# Substitutions in a minibinder against the S4 domain of tyrosine–tRNA ligase

## The starting design

The starting design was a 94-residue minibinder set against the S4 RNA-binding domain of tyrosine–tRNA ligase from Ureaplasma parvum serovar 3. All structures were computer models, and all effects on binding were predicted from them rather than measured.

Target sequence: IKIIDLLNLANISSSNRIARDFLNTGSILINDIKINDENFLVKKQDAINQKFSIIRKGKRNYFLILWN

Starting binder sequence: DNNGRARAVASYELRPETPDGIIADLIEAGRGMFDTLRALRALSLDDFRVLSAALRTIFRRELKEFFPDVSLDEFDRRWDALEAALEAKVKADQ

In silico complex, binder last:
Amino acid sequence: IKIIDLLNLANISSSNRIARDFLNTGSILINDIKINDENFLVKKQDAINQKFSIIRKGKRNYFLILWN
Amino acid sequence: DNNGRARAVASYELRPETPDGIIADLIEAGRGMFDTLRALRALSLDDFRVLSAALRTIFRRELKEFFPDVSLDEFDRRWDALEAALEAKVKADQ
């Protein structure tokens, strides 16, 4: 899944424009890795134990992502 | 590729005003994440051990980002206590 689509799916952003702004400002980390390419593919196989991801938005907001 | 659907199941906001405050917030964020996953029956003992180790690493880096000179000893002590309490609960869930 593209990171921009994950941000919308998880309600971290409300639109592609907003998600793109978060990425371009360096505000998004996944498992402590900064992601600034909106086409970056986030894969379940790279998730923690293939089930969990931790997204940080800005410096203060954390989101726990559960993969099916 | 969207083979695995993903959803946000918990969110937390930190207030990084003091080292003790952010440590407390990180511990409660971890506790909340584990409690949420347990309530969803989405946390095996193996999952707990792997996720707990990963969260400790991530949260230690976040703590040093806000307070570069802070000792990690208090965070590690409180995280160890959290792990011990939650491990017992996760085992009981199995």

The binder's first strand, including Arg7 to Tyr12, lay alongside a target strand, making backbone hydrogen bonds to target Tyr62, Leu64 and Leu66. The following loop passed target Arg60. Two binder helices covered a hydrophobic face formed by target Ile48, Phe52, Ile54, Leu64 and Leu66, and the second helix also met a polar rim including target Asp32, Asn49, Lys51 and Arg56.

Each design was compared with the reference, meaning the best design up to that point, initially the starting sequence.

## Design 1: Val50Leu and Glu62Val

No appreciable change in binding was predicted for Val50Leu with Glu62Val. In the second helix, Leu50 touched target Asn49 as valine had. Val62 stayed against target Tyr62 but lost the hydrogen bond to it and the salt bridge to target Arg56. Removing a negative charge near target Asp32 may have offset these losses.

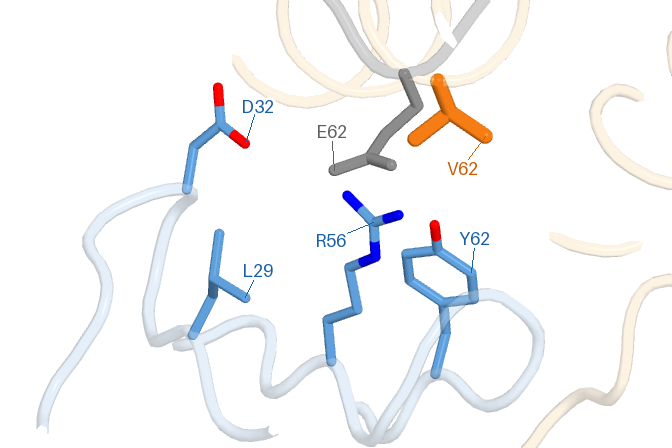
Glu62Val, with the old side chain gray, the new one orange, and target Leu29, Asp32, Arg56 and Tyr62 blue. Only one of the repeated predictions is pictured each time, with dashes for its possible hydrogen bonds; some don't hold up in repeat predictions, and the text doesn't count them.

## Design 2: Leu37Arg

For Leu37Arg, predicted binding went down. Leucine in the first helix had rested against target Phe52, Leu64 and Leu66, whereas arginine found no steady partner. A charged side chain probably suited this hydrophobic patch poorly, and new contacts made by other binder residues did not compensate.

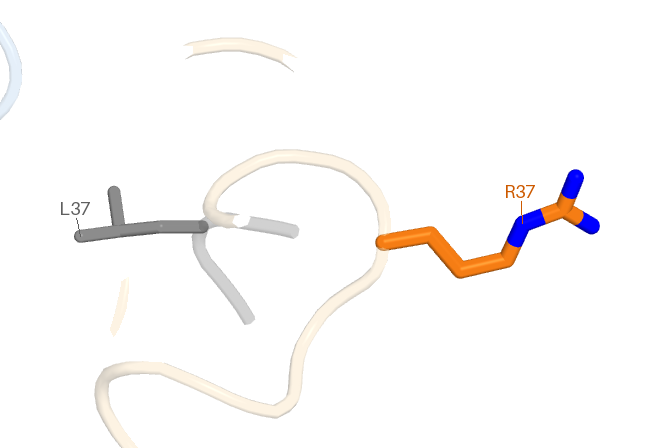
Leu37Arg, with the old binder laid onto the new pose and no target residue near enough to draw.

## Design 3: Ser11Met and Leu14Met

With Ser11Met and Leu14Met, the complex was expected to be about as stable as before. Met11 in the strand still touched target Phe63. Met14 in the loop kept the backbone hydrogen bond to target Arg60 and lay against both that residue and target Tyr62, suggesting that another hydrophobic side chain could stand in for leucine.

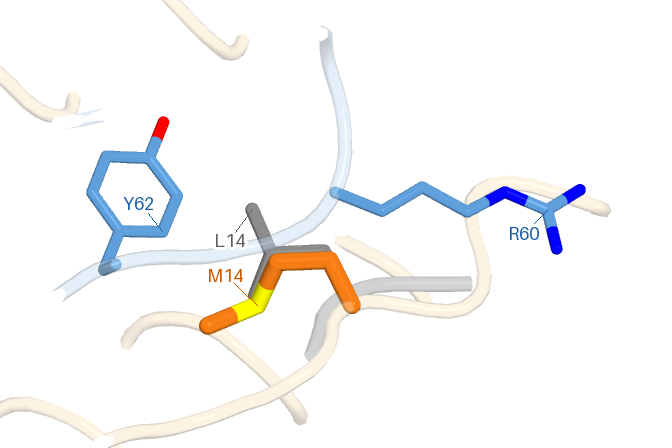
Leu14Met beside target Arg60 and Tyr62.

## Design 4: Ala6Pro and Ala10Tyr

The predicted effect of Ala6Pro with Ala10Tyr was an increase in binding, and this design became the reference. In the loop before the strand, Ala6 had touched only target Trp67, while proline also reached target Ile1, Leu6 and Leu9. Tyr10 kept alanine's contact and backbone bond with target Leu64, and binder Arg5 lost its backbone bond to target Asn68. Proline's wider hydrophobic contact offered a plausible explanation, but neither substitution was tested alone.

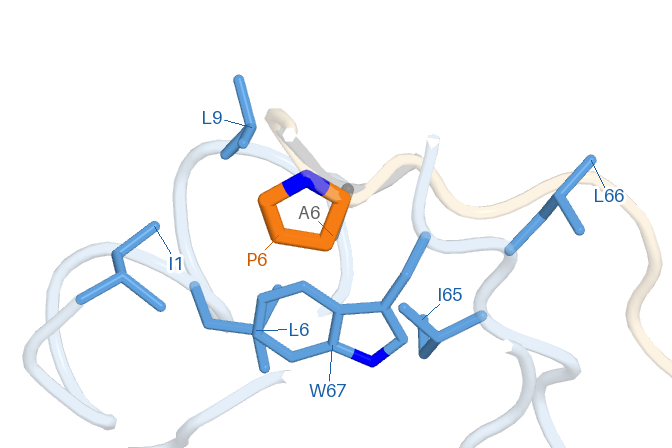
Ala6Pro among target Ile1, Leu6, Leu9 and Trp67.

## Design 5: Tyr12Ile and Leu51Tyr

For Tyr12Ile with Leu51Tyr, computed binding fell. Ile12 preserved the strand's backbone bond to target Tyr62. In the second helix, Tyr51 reached target Ile54 as well as Ile48 and Phe52, but binder Ile58 lost touch with that Ile54, and binder Asp46 lost its hydrogen bond to target Asn49. The larger ring may have crowded the helix, although the strand substitution could also have contributed.

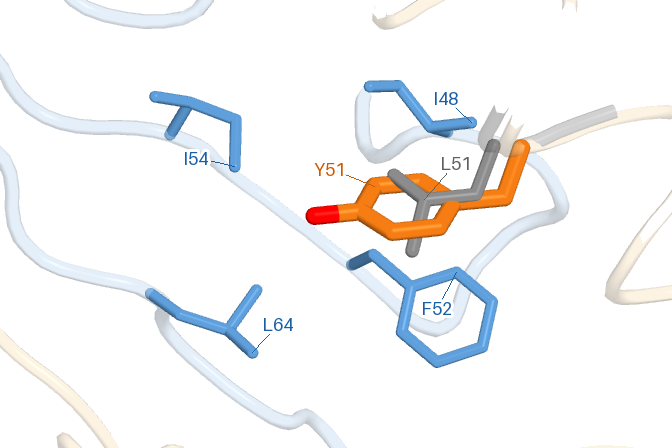
Leu51Tyr with target Ile48, Phe52, Ile54 and Leu64.

## Design 6: Arg5Val and Arg61Lys

A binder carrying Arg5Val and Arg61Lys was predicted to form a similarly stable complex. Loop position 5 only grazed the target with either side chain. In the second helix, Lys61 made less contact with target Asp32 but preserved the salt bridge, so the positive charge apparently sufficed.

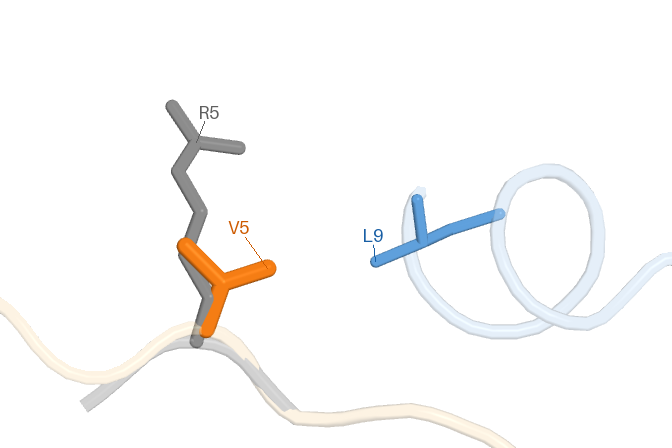
Arg5Val near target Leu9.

## Design 7: Leu55Gln

A large decrease in binding was predicted for Leu55Gln. This second-helix position still contacted target Ile54, and the bond between binder Asp46 and target Asn49 was lost. These contacts hardly explained so large an effect. The likely cost lay in burying a polar amide against a hydrophobic surface.

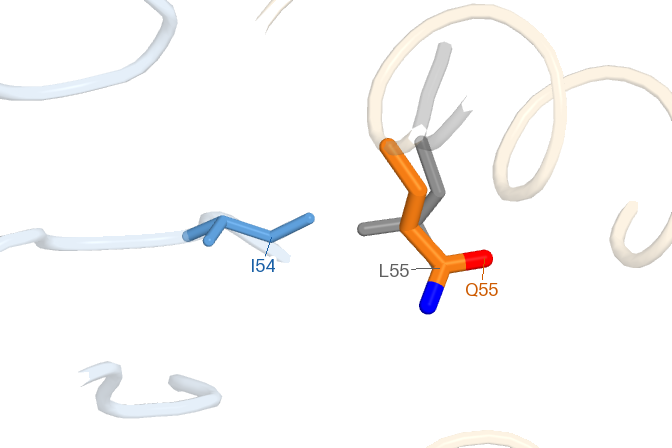
Leu55Gln beside target Ile54.

## Design 8: Glu13Ser

For Glu13Ser, predicted binding was essentially flat. At the end of the binder's strand, glutamate had leaned against target Asn61, and serine hydrogen-bonded to it instead, apparently an even exchange.

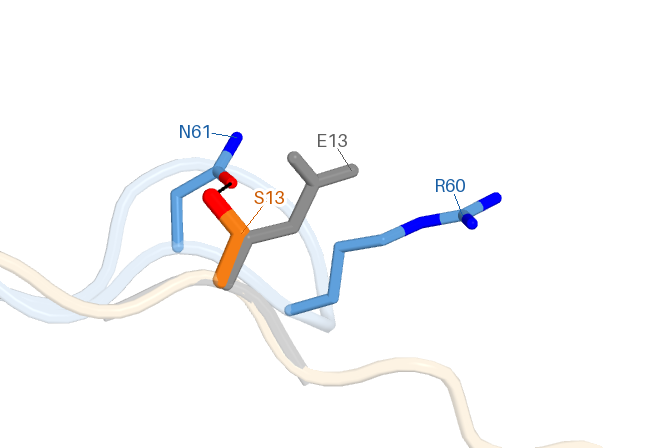
Glu13Ser with target Arg60 and Asn61.

## Design 9: Phe66Ser

With Phe66Ser, the modelled complex remained about as stable as the reference. The ring in the second helix had lain against target Lys59, while serine made no lasting contact. That interaction therefore seemed to contribute little.

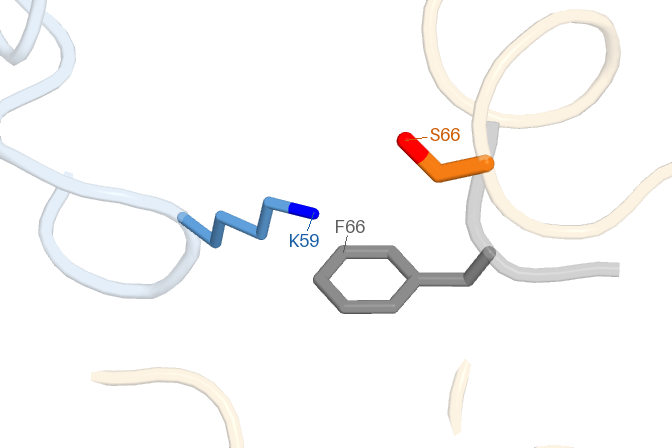
Phe66Ser near target Lys59.

## Design 10: Arg7Tyr

The computed effect of Arg7Tyr was a decrease in binding. Tyrosine kept the strand's backbone bond to target Leu66 and added a contact with target Asn68, so the contacts did not account for the decline.

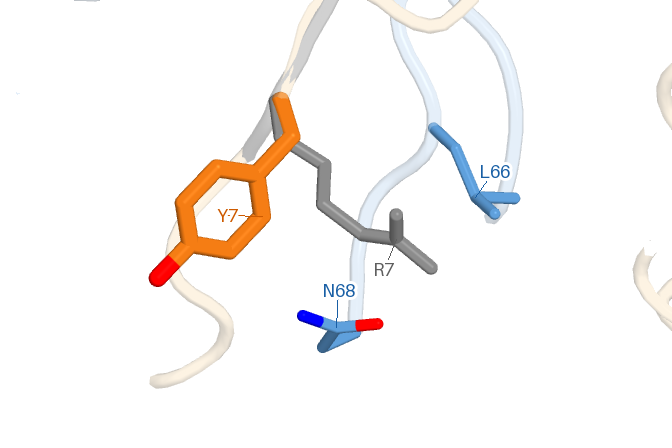
Arg7Tyr beside target Leu66 and Asn68.

## Design 11: Ile58Met

For Ile58Met, predicted binding went up, and the substitution joined Ala6Pro and Ala10Tyr in the reference. Methionine in the second helix retained the contacts with target Asn31 and Ile54 and extended to target Asp32. Its longer, unbranched chain probably fitted better where the hydrophobic face met the polar rim.

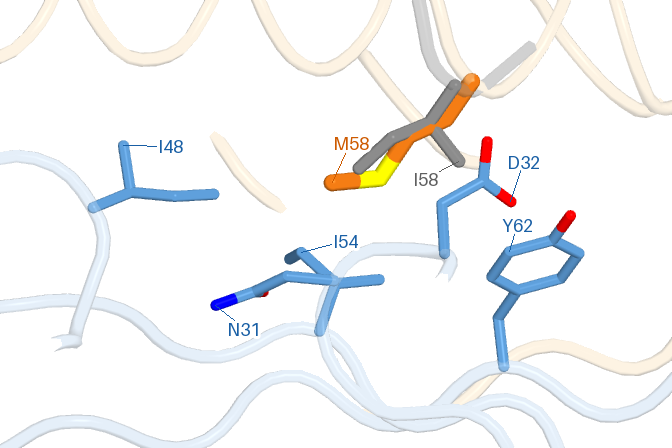
Ile58Met among target Asn31, Asp32, Ile48, Ile54 and Tyr62.

## Design 12: Leu43Trp and Leu51Ile

Once the binder acquired Leu43Trp and Leu51Ile, the complex was predicted to be far less stable. Loop position 43 only brushed target Phe52, before and after. Ile51 still met target Phe52 but lost Ile48, while binder Ala54 and Leu37 parted from target Ile48 and Leu66, respectively. Isoleucine's branching near the backbone, tryptophan's bulk, or both may have unseated the helices.

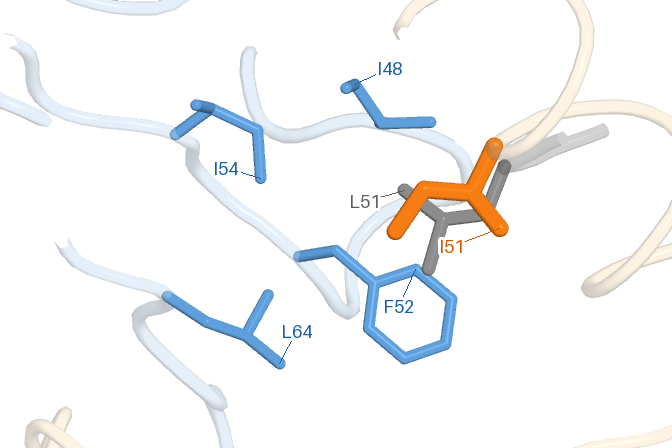
Leu51Ile with target Ile48, Phe52, Ile54 and Leu64.

## Design 13: Leu14Lys

A decrease in binding was predicted for Leu14Lys. Lysine kept leucine's contacts with target Arg60 and Tyr62 and added a hydrogen bond to the backbone of target Lys59, while binder Leu26 reached target Tyr62. Contacts alone thus gave no explanation. Placing a charge in a partly sheltered site may have outweighed the gains.

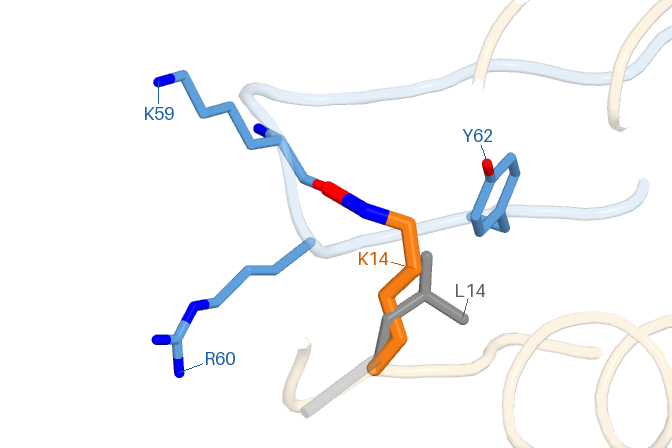
Leu14Lys beside target Lys59, Arg60 and Tyr62.

## Design 14: Leu14Glu

For Leu14Glu, computed binding also fell. Glutamate still touched target Arg60 and gained a backbone-mediated bond to target Asn61, but lost the backbone pairing with the former and the contact with target Tyr62. Binder Glu17 gained a salt bridge to target Arg60, while binder Glu62 lost its own to target Arg56. With both charges disfavored, position 14 appeared to prefer a hydrophobic residue.

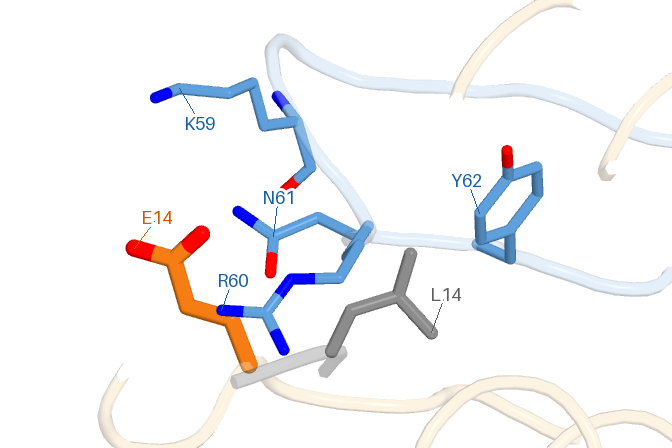
Leu14Glu with target Lys59, Arg60, Asn61 and Tyr62.

## Design 15: Glu13Gln

With Glu13Gln, the complex was expected to be about as stable as before. In the current reference, Glu13 formed a salt bridge with target Arg60, whereas glutamine kept only the contact with target Asn61. As the serine variant had suggested, the charge seemed dispensable.

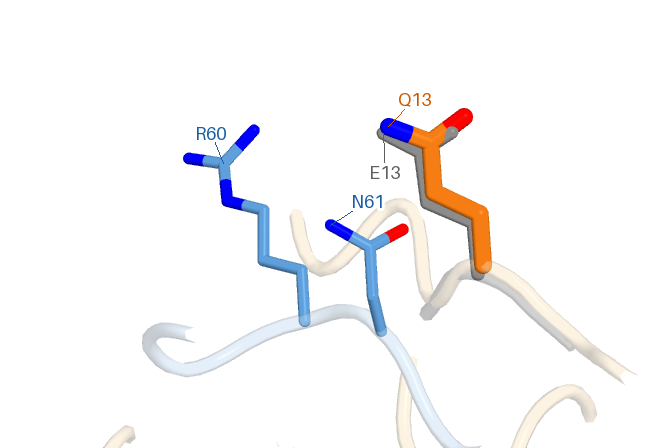
Glu13Gln beside target Arg60 and Asn61.

## Design 16: Pro16Gly

The predicted effect of Pro16Gly was an increase in binding, and it was carried into the reference. Proline had rested against target Arg60, whereas glycine hydrogen-bonded to it through the loop backbone. The same arginine gained a further backbone bond from binder Leu14, a salt bridge with binder Glu17 and contact with binder Phe66. Glycine's flexibility probably let the loop settle around it.

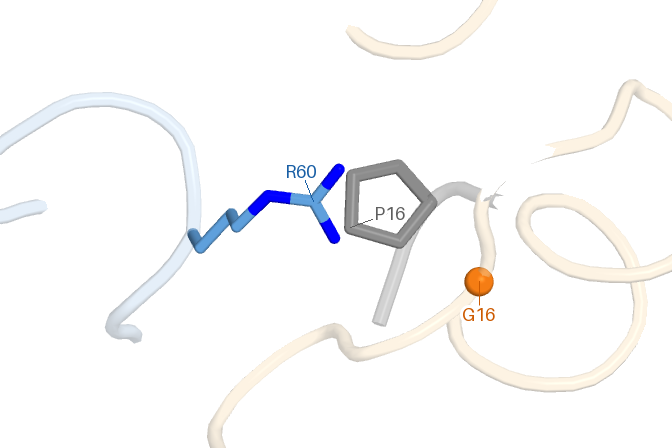
Pro16Gly next to target Arg60.

## Design 17: Glu17Ile

For Glu17Ile, predicted binding stayed roughly level. Isoleucine gave up the loop's salt bridge to target Arg60 and formed no steady contact in its place. This suggested that the benefit of Gly16 did not depend on that bridge.

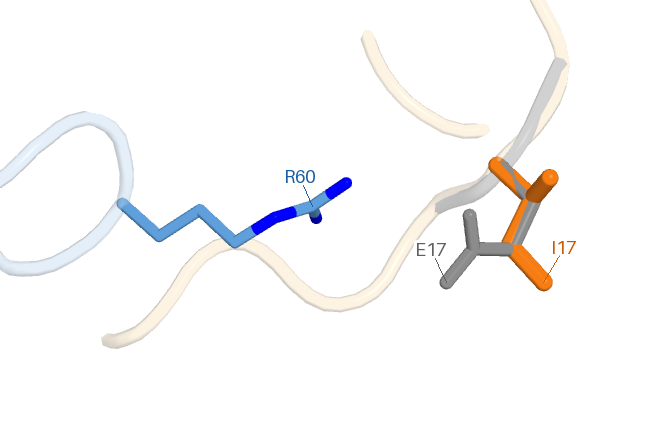
Glu17Ile near target Arg60.

## Design 18: Leu37Val and Phe59Thr

A binder carrying Leu37Val and Phe59Thr was predicted to form a much less stable complex. The shorter Val37 reached target Phe52 but no longer Leu64 or Leu66, and Thr59 in the second helix lost the ring's contact with target Tyr62. Binder Tyr10 also stopped resting against target Leu64, and binder Glu17 lost its salt bridge. Reduced hydrophobic coverage was the likely cause, though the substitutions' shares could not be separated.

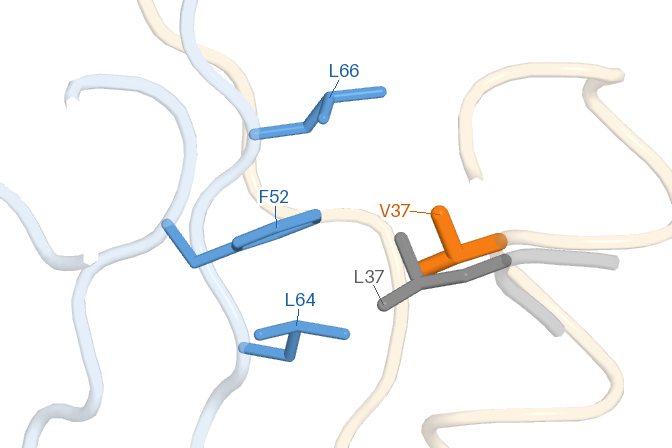
Leu37Val with target Phe52, Leu64 and Leu66.

## Design 19: Asp47Trp

A decrease in binding was computed for Asp47Trp. Early in the second helix, aspartate had made a hydrogen bond to target Asn49 and a salt bridge to target Lys51. Tryptophan touched both, along with target Phe52, but supplied neither polar interaction, and binder Asp46 and Ala54 lost their contacts. A small acidic side chain apparently suited this rim better.

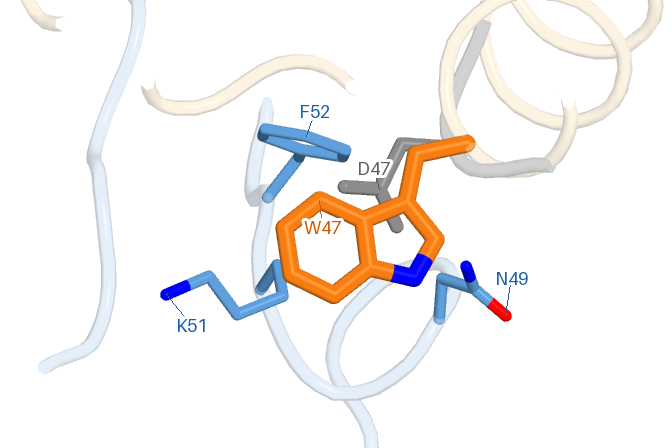
Asp47Trp beside target Asn49, Lys51 and Phe52.

## The final design: Ala6Pro, Ala10Tyr, Pro16Gly and Ile58Met

Design 16 ranked best overall, with a confidently modelled interface and far better predicted binding than the starting design.

Final binder sequence: DNNGRPRAVYSYELRGETPDGIIADLIEAGRGMFDTLRALRALSLDDFRVLSAALRTMFRRELKEFFPDVSLDEFDRRWDALEAALEAKVKADQ

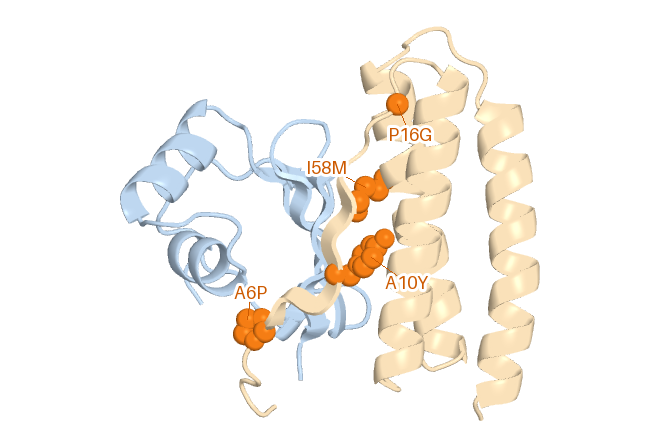
The final complex, with the target pale blue, the binder pale orange and side chains differing from the start as orange spheres.

## What the target wants from a binder

The predictions favored a binder that paired its strand with target Tyr62 to Leu66 and covered the adjacent hydrophobic face with leucines at binder positions 37, 51 and 55. They also favored methionine at 58, leucine or methionine at 14, glycine at 16 beside target Arg60, and aspartate at 47 facing target Asn49 and Lys51. Binder Pro6 and Tyr10 were favored as a pair. Binder positions 13, 17 and 66 tolerated change, as did 5, 11, 50, 61 and 62 in paired substitutions.

The predictions argued against charge at binder positions 14 and 37, a polar residue at 55, tyrosine at 7 and tryptophan at 47. Reshaping Leu51 or shortening Leu37 and Phe59 was also disfavored, although that evidence came only from paired substitutions. Overall, close hydrophobic fit mattered more to predicted binding than most of the peripheral salt bridges tested.